Biochemist: An arginine on one of the target's helices stands near an open strand edge. What are we working with?

Structural biologist: The target is a putative quinol monooxygenase from Ornithinimicrobium, possibly just one domain. All structures and effects here come from computational prediction, not measurement.

Biochemist: The target sequence is: MFIVRVAARAKDGAQEQFLQVLREQIEEVPRRYPLCHTYRACVDAVDPQAVLVYEVWVSREAYVEFSRSDYVAQVMSQLSPLMSEQDAAFYEAEPAELPLA

The starting 83-residue minibinder is: EREYVVNYPHPMKLRFRVNVKGKEVVVRVDVTEDEEGELIARVSAPPLSKEELEELEEELELINPPVGEVVKKFVRELLEELQ

Predicted complex (target, then binder):
């Protein structure tokens, strides 16, 4: 599994517009890219302008294909004017084994 | 730290956290607008060995263009200095 964690900050006055674009992506990304297991956006409990986007992909290569697509380029053209900060983190990960059920 | 002209739509602070040889390396890209409206990217990373820079270069595919291309130039220039 390949995990992508993006912490974003919306510009003052742009949070609602920013979230509107993200709401569409939550359903659309897994529909377009079946190797996307999880695509969720969460608003920070304390800072309403801070949003965490959490992505789980089957593989690194699946994410790279998505990230380089015309679809992502179009989405970013809508998002980038609405945000001031982006902090992206990338992890290779496997589901943990449970000791005993 | 180095400066680059970038075709990026507006000022932004960007951070990319990548695993290099088992440790987290943060590449920082601060995009600002100069007086003439040109977008300038200031790129930095912590001190890295030649081997760490080579591994970091492989991880740059994770960073979308146009920013990814600026970071690639940054890493390649550092590697050239370590010949």
């Amino acid at each position: 599994m390949f995990i992508v964690r993006v912490a974003a900050r919306a510009k003052d006055g742009a949070q609602e517009q920013f979230l509107q674009v993200l709401r569409e992506q939550i359903e659309e990304v897994p529909r377009r890219y079946p190797l996307c297991h999880t695509y969720r956006a969460c608003v920070d409990a304390v800072d309403p302008q801070a949003v965490l986007v959490y992505e789980v992909w089957v593989s690194r290569e699946a994410y790279v294909e998505f990230s380089r697509s015309d679809y992502v380029a179009q989405v970013m053209s809508q998002l980038s004017p609405l945000m001031s900060e982006q902090d992206a983190a990338f992890y290779e990960a496997e589901p943990a084994e449970l000791p005993l059920a | 730290e180095r400066e680059y002209v970038v075709n990026y739509p507006h000022p932004m602070k960007l951070r990319f956290r990548v695993n290099v040889k088992g440790k987290e390396v943060v590449v920082r890209v601060d995009v600002t607008e100069d007086e003439e409206g040109e977008l300038i990217a200031r790129v930095s990373a912590p001190p890295l060995s030649k081997e760490e820079l080579e591994e970091l270069e492989e991880e740059l595919e994770l960073i979308n263009p146009p920013v990814g291309e600026v970071v690639k130039k940054f890493v390649r220039e550092l590697l050239e200095e370590l010949q």

How do they meet?

Structural biologist: The binder's second strand pairs with the target's Ser84 to Phe90. Its first helix and the following loop face that arginine, target Arg60.

Biochemist: Take the binder with leucine in place of Met12, methionine in place of Leu14 and valine in place of Lys72. Binding?

Structural biologist: Up, by prediction, making this the incumbent. On the pairing strand, Leu12 trades target Ser80 for Glu85, while Met14 only grazes target Gln86. Val72, on the second helix, removes a positive charge near target Arg68, plausibly easing repulsion.

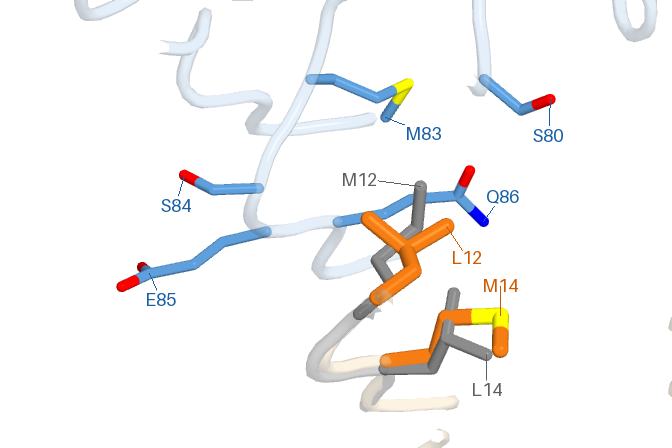
Leu12 and Met14 near target Ser80 and Met83 to Gln86, with old side chains gray, new ones orange and target residues blue. Each close-up shows one of several predicted models, with close polar atoms joined by dashes; a bond that most other predictions lack is treated as absent in the text.

Biochemist: Explain what glutamate in place of both Arg15 and Arg17, with glutamine in place of Glu61, does.

Structural biologist: It severely impairs predicted binding, and no reliable pose emerges. Both arginines lay against target Asp87, which acids would probably repel, and glutamine cannot keep Glu61's salt bridge to target Arg60.

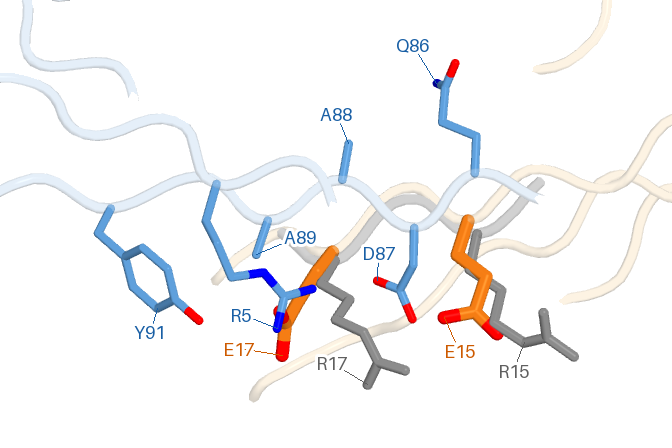
Glu15 and Glu17, overlaid on the earlier pose, near target Arg5 and Asp87.

Biochemist: Should I worry about valine in place of Lys13, aspartate in place of Glu58 and isoleucine in place of Glu59?

Structural biologist: Yes, binding is predicted to worsen. Val13 keeps the strand's backbone hydrogen bonds, so I suspect the helix: Asp58 loses a backbone hydrogen bond with target Arg60, and Ile59 merely rests against that arginine where glutamate formed a salt bridge.

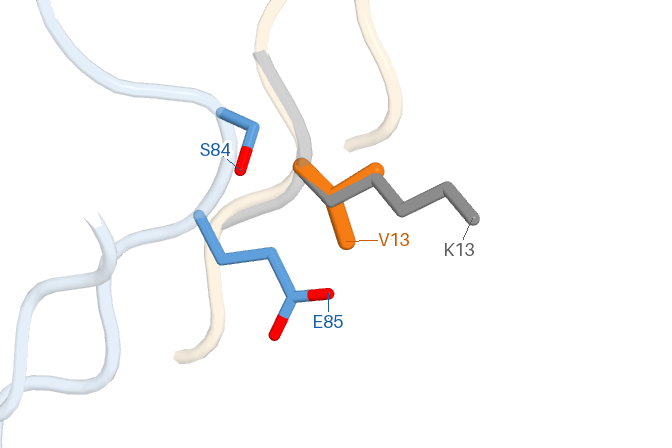
Valine in place of Lys13, beside target Ser84 and Glu85.

Biochemist: Binding with tryptophan in place of Arg17, leucine in place of Glu58 and glutamine in place of Glu61?

Structural biologist: Sharply down in the model. Trp17 retains strand pairing but loses the salt bridge to target Asp87, and positions 58 and 61 both release target Arg60.

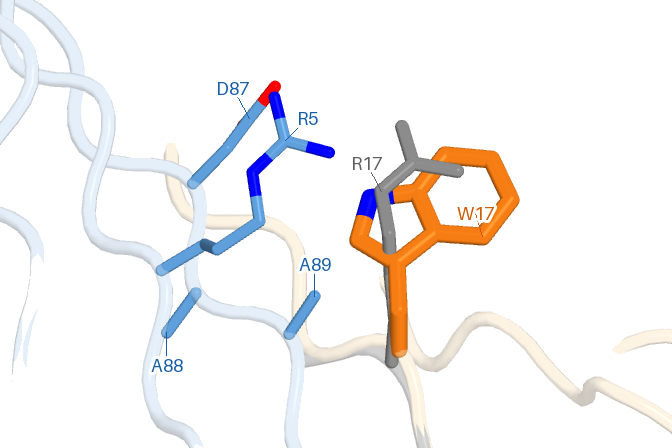
Tryptophan in place of Arg17, near target Asp87 and Ala89.

Biochemist: What is the effect of lysine in place of Arg15, tyrosine in place of Phe16, threonine in place of Ala45 and proline in place of Asn64?

Structural biologist: They enhance predicted binding and join the incumbent. Phe16 hardly reached the target, whereas Tyr16 hydrogen-bonds to its Gln86 and lies against its Ala88 and Phe90. Pro64 settles on target Ser67, perhaps stiffening the loop. Lys15 preserves arginine's contacts, and Thr45 makes no lasting ones.

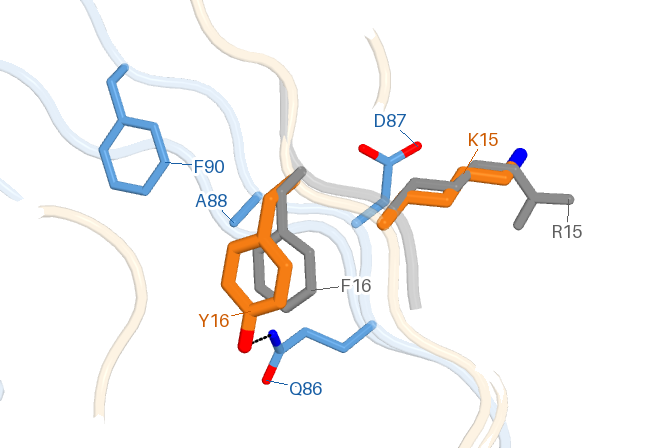
Lys15 and Tyr16 with target Gln86, Asp87, Ala88 and Phe90.

Biochemist: Could isoleucine in place of Val6, tyrosine in place of Phe74 and arginine in place of Glu80 spoil things?

Structural biologist: No, they are expected to enhance binding, and this becomes the incumbent. None of these loop and second-helix positions steadily touches the target, before or after, so contacts don't explain the gain.

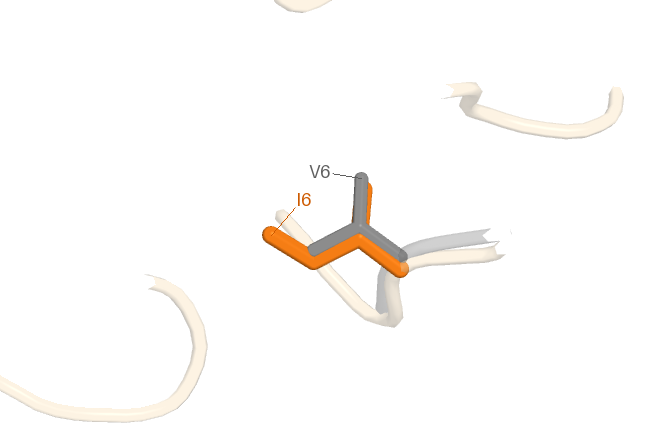
Isoleucine in place of Val6, with no target residue close enough to draw.

Biochemist: Binding with arginine in place of Lys15, methionine in place of Arg17 and aspartate in place of Glu58?

Structural biologist: Down, as computed. Met17 lies along the target strand but cannot form a salt bridge with its Asp87. Arg15 picks up that bridge and Asp58 keeps its backbone bond, so perhaps it matters where the charge sits.

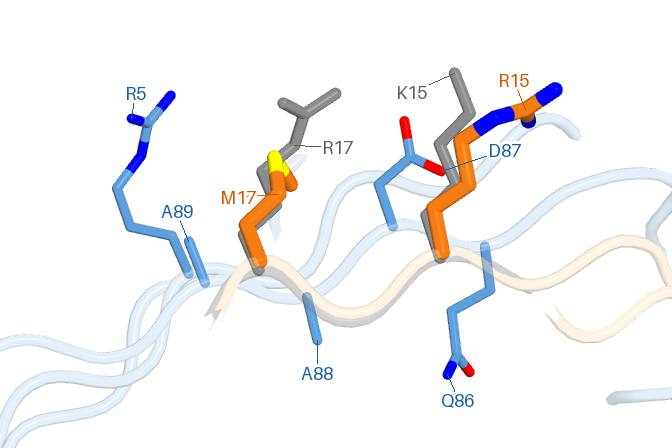
Arg15 and Met17 near target Gln86 to Ala89.

Biochemist: Explain the effect of glycine in place of Pro9, glutamate in place of Arg17, lysine in place of Glu58 and alanine in place of Leu62.

Structural biologist: Predicted binding suffers badly. Glu17 bridges to target Arg5 instead of Asp87, while Gly9 leaves target Ser77 and Lys58 leaves target Arg60. Leu62 nestled among target Phe2, Arg60 and Phe90; little alanine reaches only Phe90.

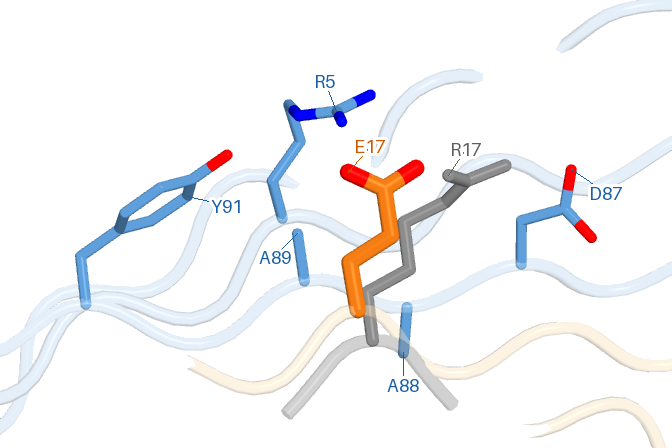
Glutamate in place of Arg17, near target Arg5 and Asp87.

Biochemist: I'm uneasy about isoleucine in place of both Lys15 and Leu62, glutamine in place of Tyr16 and histidine in place of Glu59. Should I be?

Structural biologist: Yes, the prediction is weaker binding. Both isoleucines keep their predecessors' contacts, but Gln16 gives up tyrosine's hydrogen bond and ring packing. His59 offers target Arg60 a hydrogen bond instead of a salt bridge.

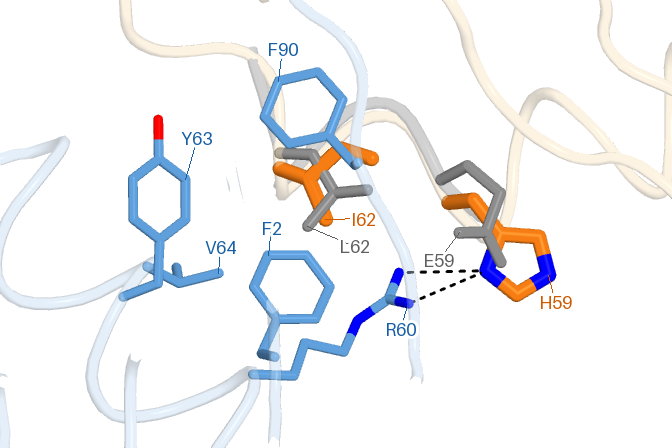
Ile62 and His59 near target Phe2, Arg60 and Phe90.

Biochemist: Binding with asparagine in place of His10, methionine in place of Leu39 and glutamine in place of Glu59?

Structural biologist: Essentially flat in the prediction, so the incumbent stays. In its loop, Asn10 still touches target Ser80 and Pro81 and adds hydrogen bonding to the serine. That may offset Gln59 exchanging the salt bridge with target Arg60 for a hydrogen bond. Position 39 stays off the interface.

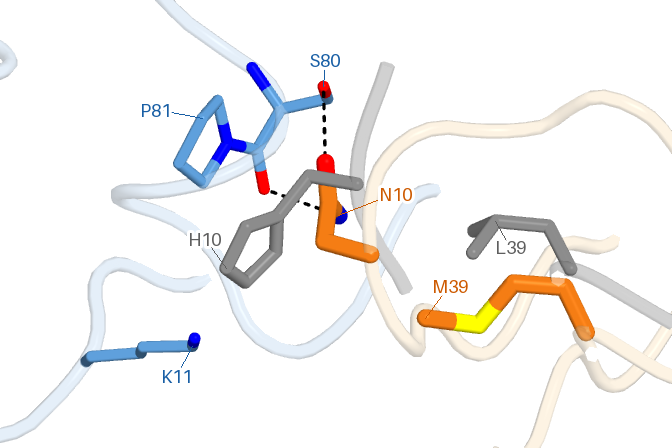
The Asn10 and Met39 replacements, with target Lys11, Ser80 and Pro81.

Biochemist: What do serine in place of Tyr8, proline in place of Arg17 and phenylalanine in place of Glu58 do?

Structural biologist: They greatly weaken modelled binding. Proline lacks both charge and a backbone amide hydrogen, and position 17 loses its salt bridge to target Asp87 and its pairing with Ala88. Tyr8 was only marginally in contact and Phe58 still holds target Arg60, so proline is my main suspect.

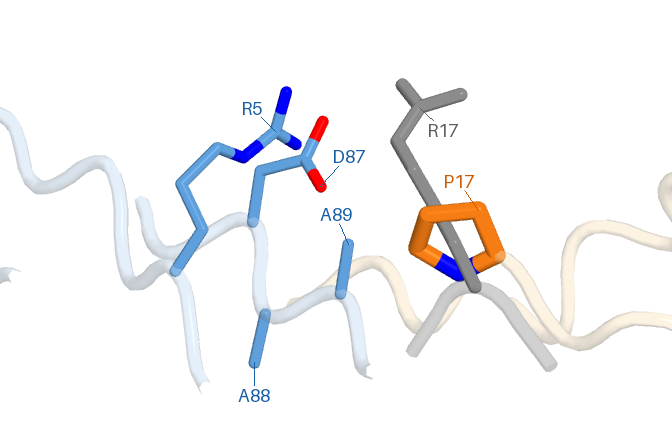
Proline in place of Arg17, near target Asp87 to Ala89.

Biochemist: Is there a risk in phenylalanine in place of His10, serine in place of Arg17, methionine in place of Glu61 and glutamate in place of Leu62?

Structural biologist: Yes, predicted binding falls steeply. Phe10 slips off target Ser80, Ser17 off target Asp87 and Met61 off target Arg60. Glu62 gains a bridge to Arg60, but puts a charge against the target's Phe2 and Phe90, which is probably costly.

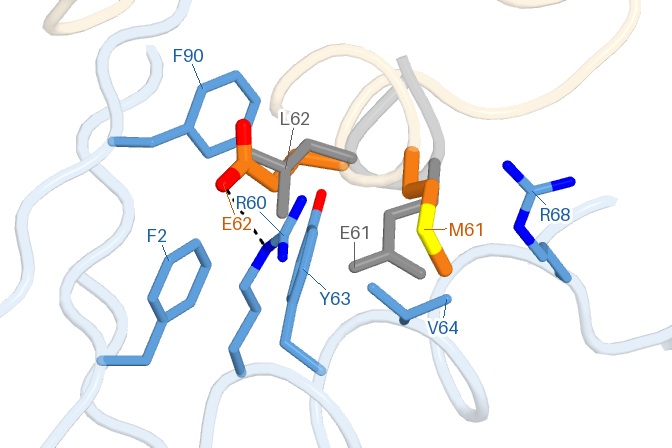
Glu62 and Met61 near target Phe2, Arg60, Val64 and Phe90.

Biochemist: Binding with leucine in place of Tyr8, arginine in place of Met14 and glutamine in place of Glu61?

Structural biologist: Far down, the model says. Leu8 has no lasting contact, and Arg14 adds a hydrogen bond to target Ser80. Gln61 bonds to target Arg68 through backbone, but loses the bridge to Arg60 and the packing on Val64. With Arg17 intact here, suspicion of position 61 grows.

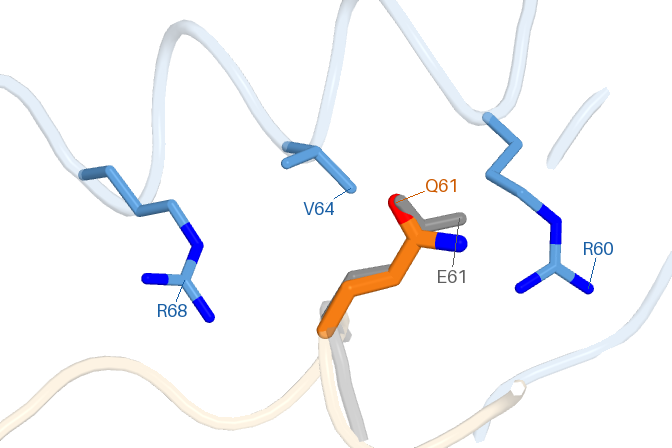
Glutamine in place of Glu61, with target Arg60, Val64 and Arg68.

Biochemist: Explain what asparagine in place of Pro11, aspartate in place of Leu12, glutamate in place of Lys13 and isoleucine in place of Leu62 do.

Structural biologist: They impair predicted binding. Position 11 stays peripheral, but Asp12 surrenders leucine's packing along target Met83 to Glu85, and Glu13 brings a like charge near that glutamate. This time Ile62 touches only target Phe90.

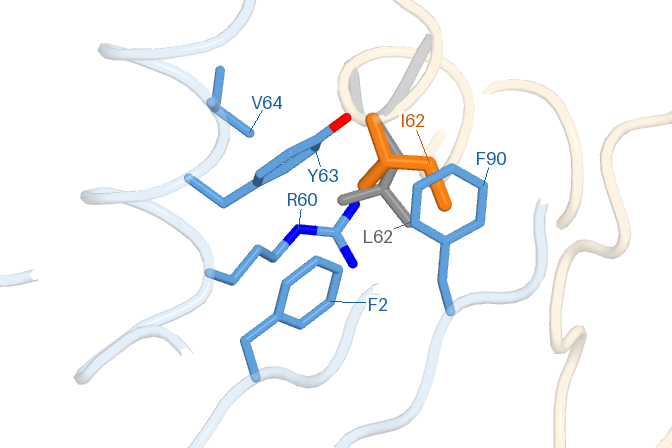
Isoleucine in place of Leu62, near target Phe2, Arg60 and Phe90.

Biochemist: Might arginine in place of both Lys15 and Glu59, with glutamate in place of Tyr16, hurt?

Structural biologist: Yes, a large loss is predicted. Arg15 keeps lysine's contacts, but Glu16 scarcely reaches the surface tyrosine covered. Arg59 leaves target Arg60, presumably repelled, and binder Glu58 lets go too.

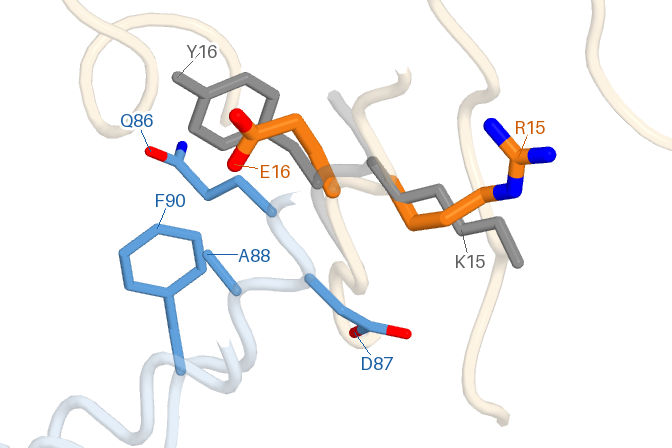
Arg15 and Glu16 with target Gln86, Asp87, Ala88 and Phe90.

Biochemist: Binding with lysine in place of Leu12, histidine in place of both Tyr16 and Pro65, and glutamine in place of Glu59?

Structural biologist: Down, by prediction. Lys12 gains a backbone bond to target Met83 but packs less widely, His16 loses target Gln86 and Phe90, and Gln59 again forfeits the salt bridge. His65 adds hydrogen bonds to target Ser67 and Arg68, apparently without compensating.

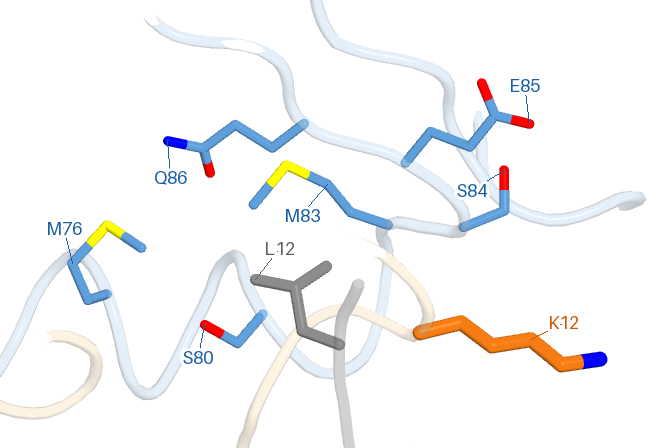
Lysine in place of Leu12, near target Met83 to Glu85.

Biochemist: What comes of serine in place of Lys13, tryptophan in place of both Arg17 and Leu62, and tyrosine in place of Glu61?

Structural biologist: Computed binding is much weaker. Ser13 keeps the strand pairing, Trp17 hydrogen-bonds to target Asp87, and Trp62 additionally reaches target Tyr63. But the salt bridges from positions 17 and 61 vanish, suggesting that aromatic bulk cannot substitute for them.

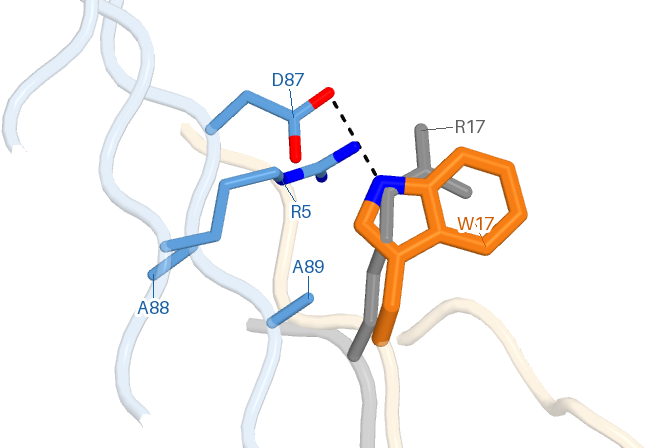
Tryptophan in place of Arg17, beside target Asp87 to Ala89.

Biochemist: Should phenylalanine in place of His10, tryptophan in place of Lys15 and arginine in place of Pro65 concern me?

Structural biologist: Yes, binding is expected to worsen, though the contacts don't show why. Phe10 keeps histidine's partners, Trp15 extends to target Glu85, and Arg65 trades packing on target Arg68 for a hydrogen bond to its backbone and a bridge to Asp70.

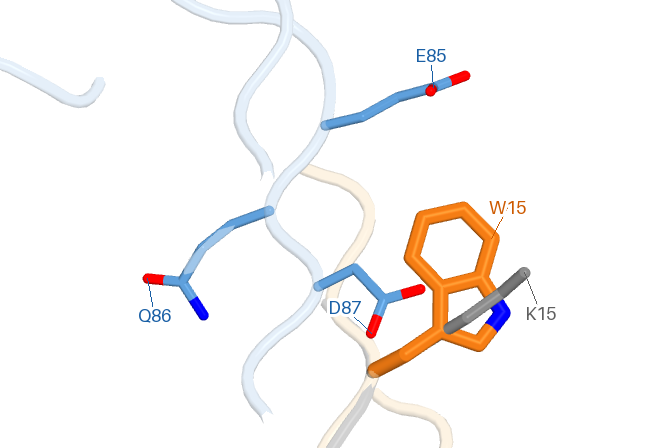
Tryptophan in place of Lys15, with target Glu85, Gln86 and Asp87.

Biochemist: Which design comes out best?

Structural biologist: The incumbent carrying Ile6, Leu12, Met14, Lys15, Tyr16, Thr45, Pro64, Val72, Tyr74 and Arg80. It is predicted to bind far better than the start, with a confidently modelled interface. Its sequence is: EREYVINYPHPLKMKYRVNVKGKEVVVRVDVTEDEEGELIARVSTPPLSKEELEELEEELELIPPPVGEVVVKYVRELLRELQ

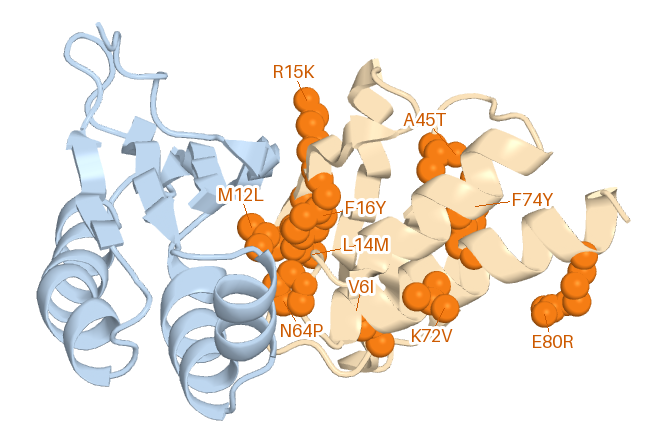
The final complex, target pale blue and binder pale orange, with side chains that differ from the start as orange spheres.

Biochemist: So what does this target want?

Structural biologist: Replacements always came in groups, so individual roles are inferred. The predictions favor a binder strand, positions 13 to 17, paired with target Ser84, Gln86 and Ala88. It is best furnished with a hydrophobic residue at 12 beside target Met83, tyrosine at 16 against target Gln86 and Phe90, and arginine at 17 for target Asp87.

Around target Arg60, they favor glutamate at binder position 61, since every variant without it fares far worse, and leucine at 62 against target Phe2 and Phe90. Glutamates at 58 and 59 fit too, though 59 seems to tolerate glutamine. Binder prolines 64 and 65 suit target Ser67 and Arg68.

They disfavor acids along the pairing strand, proline within it, positive charges facing target Arg60, and trading the salt bridges at 17 and 61 for bulk.